A minibinder against the helical surface of flagellar protein FlgN

The binder covered a helical surface of the flagellar protein FlgN from Hyphomicrobiales incertae sedis, where two stretches distant in sequence presented aliphatic side chains and methionines among charged residues. All structures and outcomes described here came from computational prediction, and no binding was measured experimentally.

Target sequence, possibly a single domain: MSTRGAVIPMPTRDEAGHMVDRIVETVERLNSIMQRETELIRAAKLKEAGSLVEDKATLAGLYQRELEAVRAAASAIGRLVPDRAEVLRHRLAGLQETLSVNLAVVGTARAVAEDMMRTVADEVSRQQRPTVYGMQGQMAAPKAGPASISISRRS

Starting binder sequence: SEEEKKKIFEEGEKVYKEIKEMIEEKTGGKPEIEAKVDFFFYLLLSAYKMGAPEEELEEVLDELERMYEAVKKL

Predicted complex (target, then binder):
């Protein structure tokens, strides 16, 4: 507990300012990478979006540690560096907006992907239904997929 | 556990590669279908690297398995 917050019991003004400057920088970087990720997903450049994931995870971890420290010192920060605290508040609100857009874009892309795969299955069924007399019996009942077998049967 | 999460991710990689091979063989590589498969693998990769719970990784892997079955019927 004593080292968890990375907070000295009574930070100086300079220390409080440094804490806020660090997280503001981290928030700016996280905002930029999430905006780029959103752009790539919109463009269906999913391998390129995947290339950002490691860096995003690193920044998210850093952000969480820095936010924890700032929250532990929130009263001191508000008293000692109120102008910087206000900047941080605005940057956090901006990050929340960027996250909201990112999640909406991912959710939309997911829904489109799920609907398209159902359409592909329907095309196959429609093609088989009208023409091939003997093929009906050869479309055997579905069996467990390879991934399902691998997961459920690993011991 | 981290070991179990890794096994789930590695199985997802295997299933993803199999789906991509089937799409190429059966359709000559339709971009719209490939993009959807790429999206679900992106979800698995993102969840794994961001430290998502094992249950979430399994849910995304289940979606890849469903796509495997759908493409198999092409």
């Amino acid at each position: 507990m004593s080292t968890r917050g990375a907070v000295i019991p009574m930070p100086t003004r300079d220390e409080a300012g440094h804490m806020v400057d660090r997280i503001v920088e981290t928030v700016e970087r996280l905002n930029s990478i999430m905006q780029r990720e959103t752009e790539l997903i919109r463009a269906a450049k999913l391998k390129e979006a995947g290339s950002l994931v490691e860096d995003k995870a690193t920044l998210a971890g850093l952000y969480q540690r820095e936010l924890e420290a700032v929250r532990a010192a929130a009263s001191a920060i508000g008293r000692l560096v109120p102008d910087r605290a206000e900047v941080l508040r605005h940057r956090l609100a901006g990050l929340q907006e960027t996250l909201s857009v990112n999640l909406a874009v991912v959710g939309t892309a997911r829904a489109v992907a799920e609907d398209m795969m159902r359409t592909v299955a329907d095309e196959v069924s429609r093609q088989q239904r009208p023409t091939v007399y003997g093929m009906q019996g050869q479309m055997a009942a579905p069996k467990a997929g390879p991934a399902s077998i691998s997961i459920s049967r690993r011991s | 556990s981290e070991e179990e999460k890794k096994k789930i991710f590695e199985e997802g990689e295997k299933v993803y590669k199999e789906i991509k091979e089937m799409i190429e063989e059966k359709t000559g590589g339709k971009p719209e279908i490939e993009a959807k498969v790429d999206f679900f693998f992106y979800l698995l990769l993102s969840a794994y690297k961001m430290g998502a719970p094992e249950e979430e990784l399994e849910e995304v892997l289940d979606e890849l398995e469903r796509m495997y079955e759908a493409v198999k019927k092409l």

The 74-residue binder laid its second helix across both stretches, target Glu37 to Ala57 and Val106 to Val124, while its third helix met the latter. Each candidate was made from, and compared with, the best design so far, termed the incumbent. Edits always refer to the binder.

(1) The first candidate combined p.Ser46Val and p.Val60Ile. Ser46, in the second helix, lay against target Val53, whereas Val60, in the third, had no consistent target contact. The pair was predicted to be deleterious and was dropped. The binder could no longer be placed reliably. Added bulk may have crowded the interface or the binder's core, but neither edit could be blamed individually.

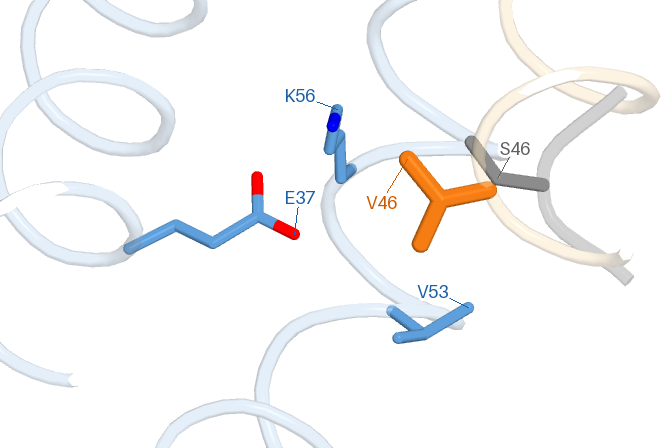
The p.Ser46Val site with target Glu37, Val53 and Lys56; in close-ups the old side chain is gray, the new one orange and target residues blue. Dashes in these pictures mark polar contacts in a single prediction; a bond that most other predictions lack is treated as absent in the text.

(2) The edit p.Met50Arg replaced a second-helix methionine resting on target Lys56 and Ala57. Predicted binding was weaker, and methionine stayed. No dependable binding position emerged, perhaps because arginine put a positive charge beside the target's lysine, where a neutral chain had fitted.

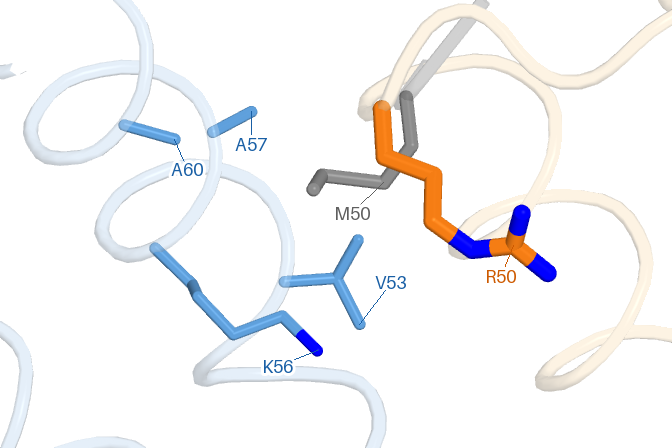
The p.Met50Arg site with target Val53, Lys56, Ala57 and Ala60.

(3) Lys36, early in the second helix, contacted target Ala113 and Met116 and was changed by p.Lys36Met. The modelled interface improved greatly, making this candidate the incumbent. The binder shifted, and Met36 kept those contacts while also reaching target Met117. This nonpolar patch probably favored an uncharged side chain, since a lysine is costly to shield from water without an acidic partner.

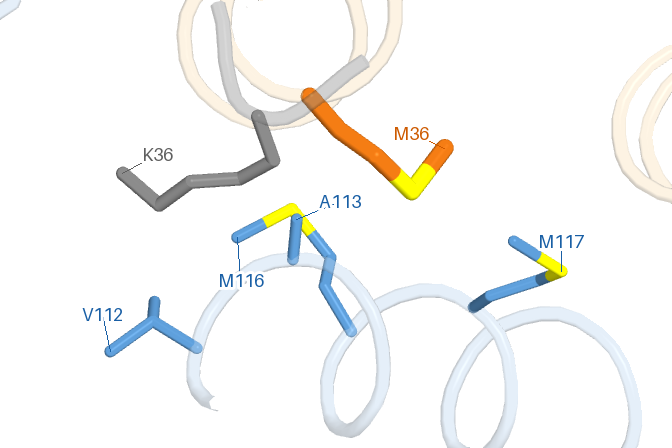
The p.Lys36Met site with target Val112, Ala113, Met116 and Met117.

(4) With p.Phe40Tyr, a hydroxyl was added to a second-helix ring that now rested on target Ala113. The edit was predicted to be neutral and was not retained. Although the binder moved, Tyr40 still met Ala113, suggesting that the shared ring supplied the contact and the hydroxyl added little.

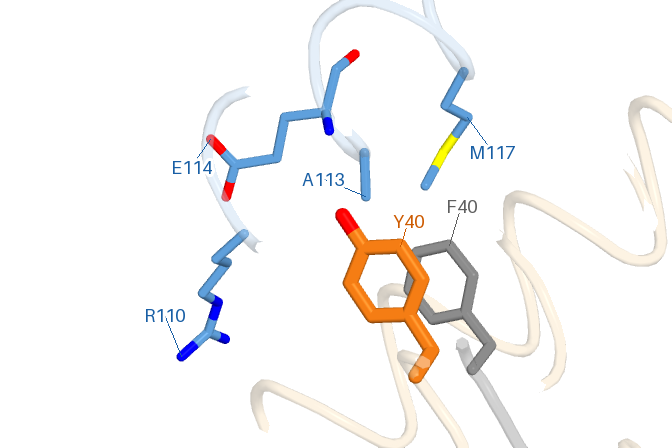
The p.Phe40Tyr site with target Arg110, Ala113, Glu114 and Met117.

(5) In the first helix, p.Lys20Glu reversed the charge of a lysine lying near the similarly charged target Lys47. The predicted effect was strongly negative, so Lys20 remained. The arrangement of the complex became uncertain. The contacts did not explain this, since an acid near Lys47 would ordinarily be expected to replace repulsion with attraction.

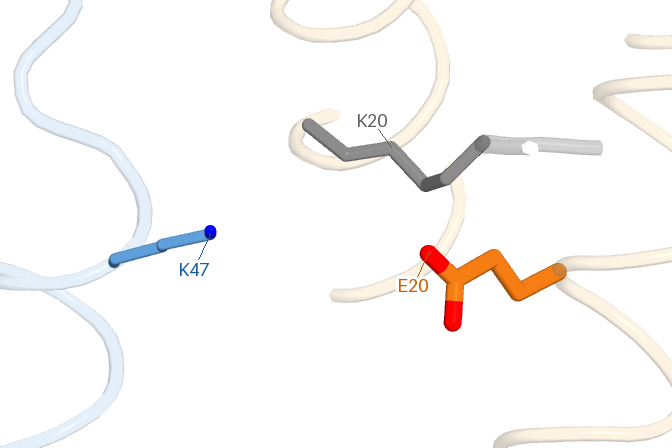
The p.Lys20Glu variant laid onto the earlier design's pose, with target Lys47.

(6) Adjacent second-helix rings were exchanged by p.Phe39Lys and p.Phe40His. Phe39 bridged both target stretches, touching Leu46, Val106, Ala109 and Arg110, while Phe40 met Ala113. The modelled interface deteriorated sharply, and both edits were discarded. No credible placement was found. Lysine would have brought charge into a largely hydrophobic site beside the target's arginine, although the histidine may also have contributed.

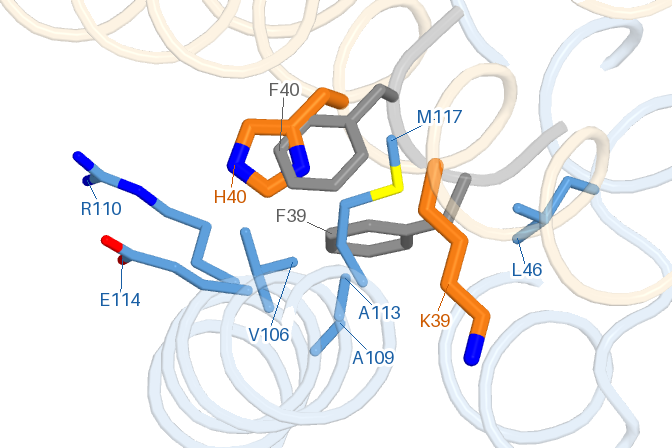
The p.Phe39Lys and p.Phe40His sites with target Leu46, Val106, Ala109, Arg110, Ala113, Glu114 and Met117.

(7) Here p.Phe39Lys, at the same bridging position, was paired with p.Lys49Ala. Lys49, further along the second helix, lay against target Val53 and formed a salt bridge with target Glu54. Predicted binding was much weaker, and the incumbent stood. Again the binder had no well-defined position. The edit shared with the previous candidate pointed to a need for Phe39, but it was never tested alone, and losing the salt bridge could also have mattered.

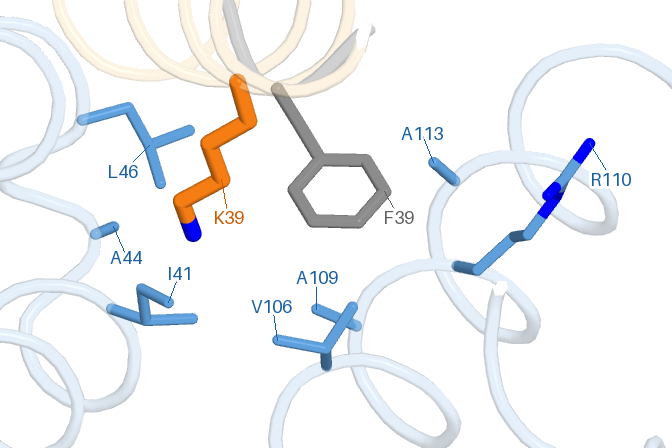
The p.Phe39Lys site, with the variant laid onto the earlier design's pose, among target Ile41, Ala44, Leu46, Val106, Ala109, Arg110 and Ala113.

(8) The edit p.Gly51Thr fell in the loop after the second helix, where glycine only grazed target Arg154. It was predicted to be highly deleterious and was rejected. The complex could not be modelled with confidence, which so faint a contact hardly explained. Glycine permits backbone angles that are difficult for branched threonine, so the binder's own turn may have been strained.

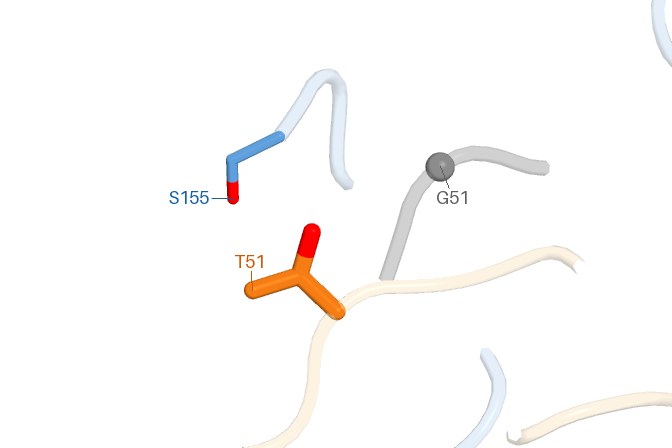
The p.Gly51Thr variant laid onto the earlier design's pose, with target Ser155.

(9) Next, p.Met36Ala shortened the side chain that lay on target Ala113, Met116 and Met117. The predicted effect was positive, and Ala36 was carried forward. Alanine kept the same partners as the binder shifted, and binder Ile33 regained contact with target Val120. Since both methionine and alanine outperformed lysine, the earlier gain probably came from removing charge, with the smaller, helix-favoring alanine perhaps allowing a closer fit.

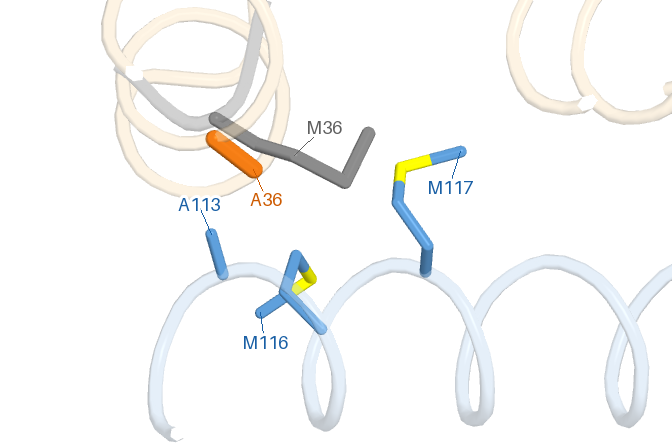
The p.Met36Ala site with target Ala113, Met116 and Met117.

(10) Tyr42, in the middle of the second helix, hydrogen-bonded to target Glu37 and also lay against target Ile41, Ala49 and Val53; p.Tyr42Ile replaced it. The modelled interface deteriorated, and tyrosine was kept. In a shifted complex, Ile42 touched only target Val53 and Ala57. Binder Asp38 also lost target Leu46, and binder Phe39 lost target Val106 and Ala113. Isoleucine, lacking both the hydroxyl and the ring's reach, apparently could not hold the helix in the same position.

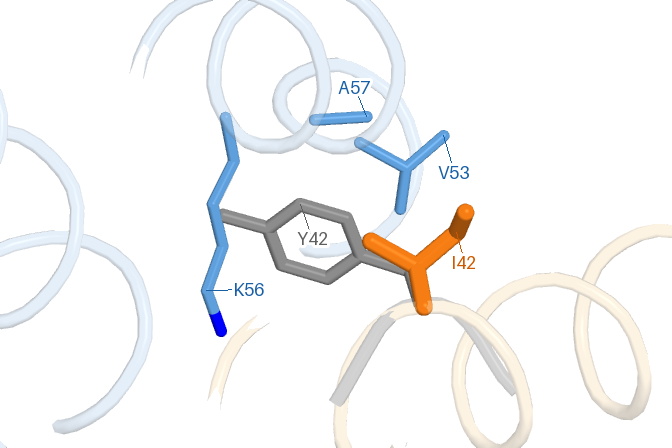
The p.Tyr42Ile site, with the old binder laid onto the new pose, beside target Val53, Lys56 and Ala57.

(11) This candidate carried p.Glu32Leu and p.Phe40His, both in the second helix. Glu32 touched target Met116, and Phe40 by now contacted target Arg110, Ala113 and Glu114. Together they were predicted to be deleterious, and neither was adopted. Leu32 still met Met116, but His40 merely brushed the former partners of Phe40, and binder Phe39 lost target Ala113. The smaller, more polar ring was the likelier cause, though it was not tested separately.

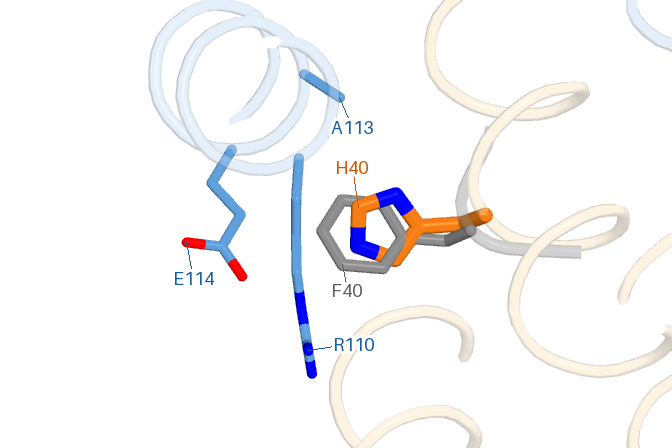
The p.Phe40His site with target Arg110, Ala113 and Glu114.

(12) In the third helix, p.Met67Phe replaced a methionine in contact with target Met117. Predicted binding was essentially unchanged, so the incumbent remained. Phe67 also met Met117, while binder Ala36 lost that residue and binder Phe40 lost target Arg110. Either hydrophobic side chain seemed adequate, and any benefit of the ring may have been offset by those losses.

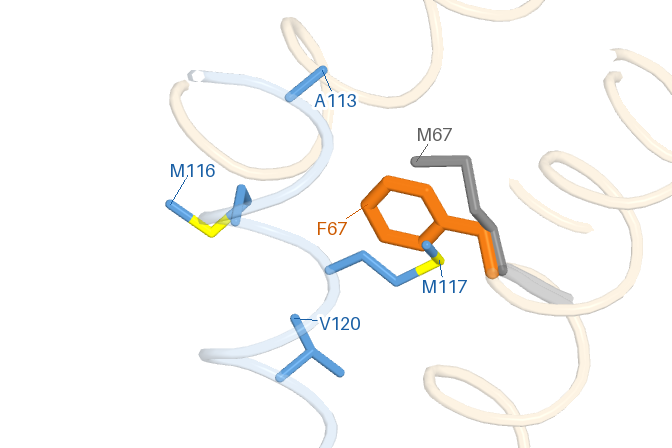
The p.Met67Phe site with target Ala113, Met116, Met117 and Val120.

(13) The edit p.Met67Phe, at the contact with target Met117, recurred alongside p.Ala70Leu. Ala70, a helical turn further on, scarcely reached target Met117, Val120 and Val124. The combination was predicted to be beneficial, and both edits entered the incumbent. Phe67 stayed on Met117, Leu70 settled against target Met117 and Ala121, and binder Leu74 gained target Glu123, although the same contacts were lost as with Phe67 alone. As that edit had been neutral by itself, the gain probably came from leucine filling a nonpolar gap. Whether it needed Phe67 was not tested.

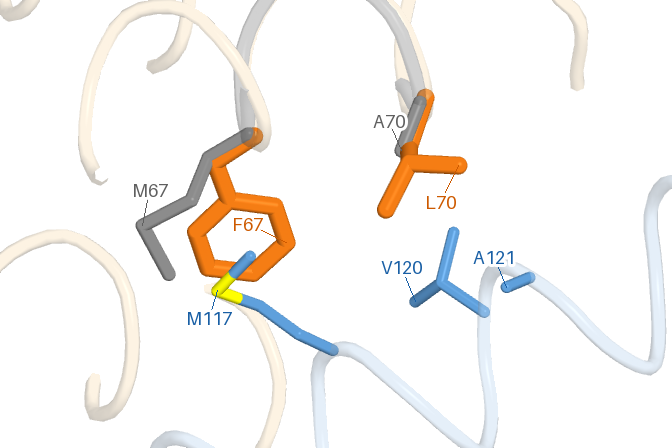
The p.Ala70Leu and p.Met67Phe sites with target Met117, Val120 and Ala121.

(14) With p.Ala35Asp, a charge replaced a second-helix alanine that made only glancing contact with target Leu46. The modelled interface neither improved nor deteriorated appreciably, and Ala35 stayed. Asp35 just skirted target Ala44 and Leu46, presumably remaining exposed enough to keep its charge in water.

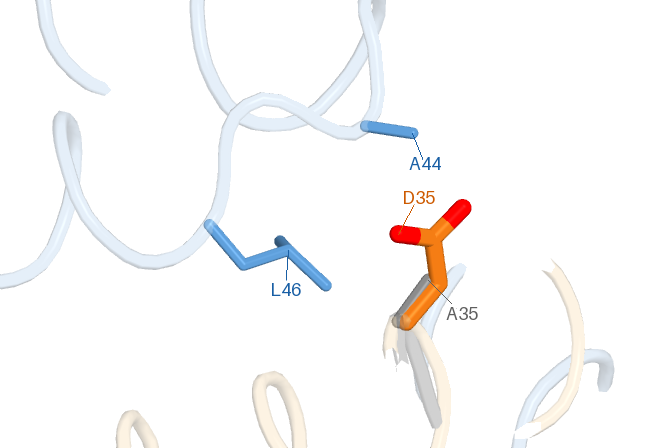
The p.Ala35Asp site with target Ala44 and Leu46.

(15) At the end of the third helix, p.Lys73Ala trimmed a lysine lying against target Val124. The predicted effect was negligible, and the edit was not kept. Ala73 preserved the contact, implying that the lysine's length and charge contributed little.

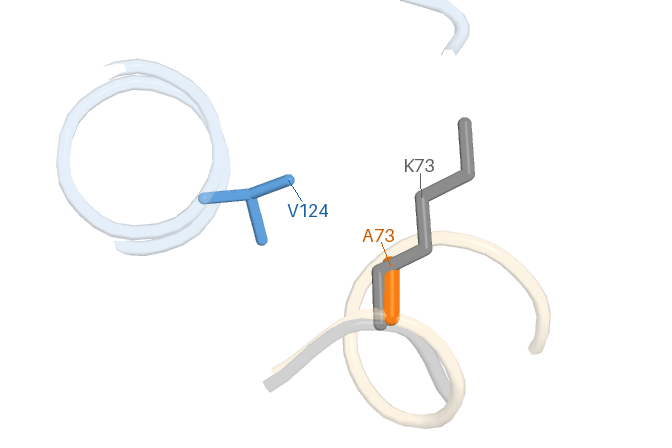
The p.Lys73Ala site with target Val124.

(16) The edit p.Arg66His altered a third-helix arginine that touched target Met117. It was predicted to be neutral, leaving the incumbent in place. His66 touched the same methionine, so this contact did not appear to depend on arginine's charge or reach.

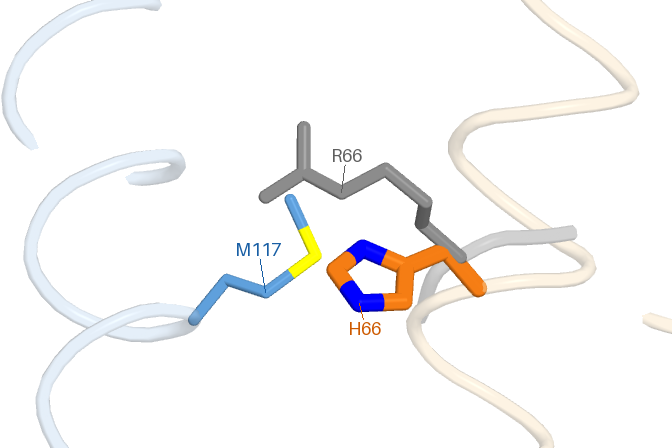
The p.Arg66His site with target Met117.

The best design overall was candidate 13, which differed from the start by p.Lys36Ala, p.Met67Phe and p.Ala70Leu. Its predicted binding was far stronger than that of the starting binder, and its interface was modelled with confidence.

Final binder sequence: SEEEKKKIFEEGEKVYKEIKEMIEEKTGGKPEIEAAVDFFFYLLLSAYKMGAPEEELEEVLDELERFYELVKKL

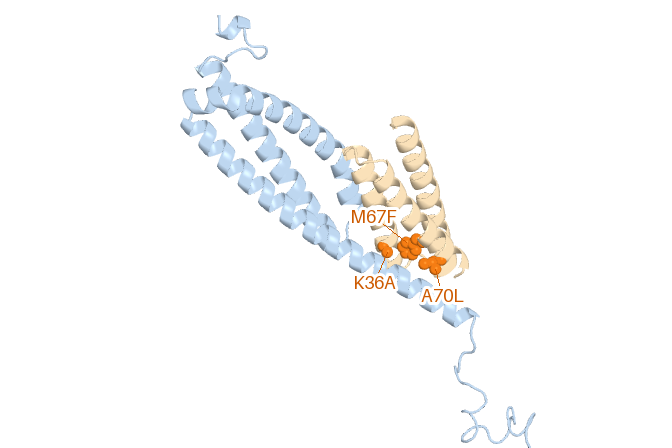
The whole final complex, with the target pale blue, the binder pale orange and side chains differing from the start shown as orange spheres.

Overall, the predictions favored an aromatic center on the binder's second helix: Phe39 between target Leu46 and the Val106 to Ala113 stretch, phenylalanine or tyrosine at position 40 over target Ala113, and Tyr42 hydrogen-bonded to target Glu37. They favored a small, uncharged residue at binder position 36, facing target Ala113 and Met116, and larger hydrophobic residues at 67 and 70, covering target Met117 and Ala121. Binder positions 35, 66 and 73 tolerated the substitutions tried.

The predictions disfavored lysine at binder position 36, isoleucine at 42, arginine in place of Met50, reversal of the Lys20 charge and threonine in place of the loop's Gly51. On the less certain evidence of paired edits, they also argued against lysine at 39 and histidine at 40, and for retaining Ser46, Val60 and the salt bridge from binder Lys49 to target Glu54.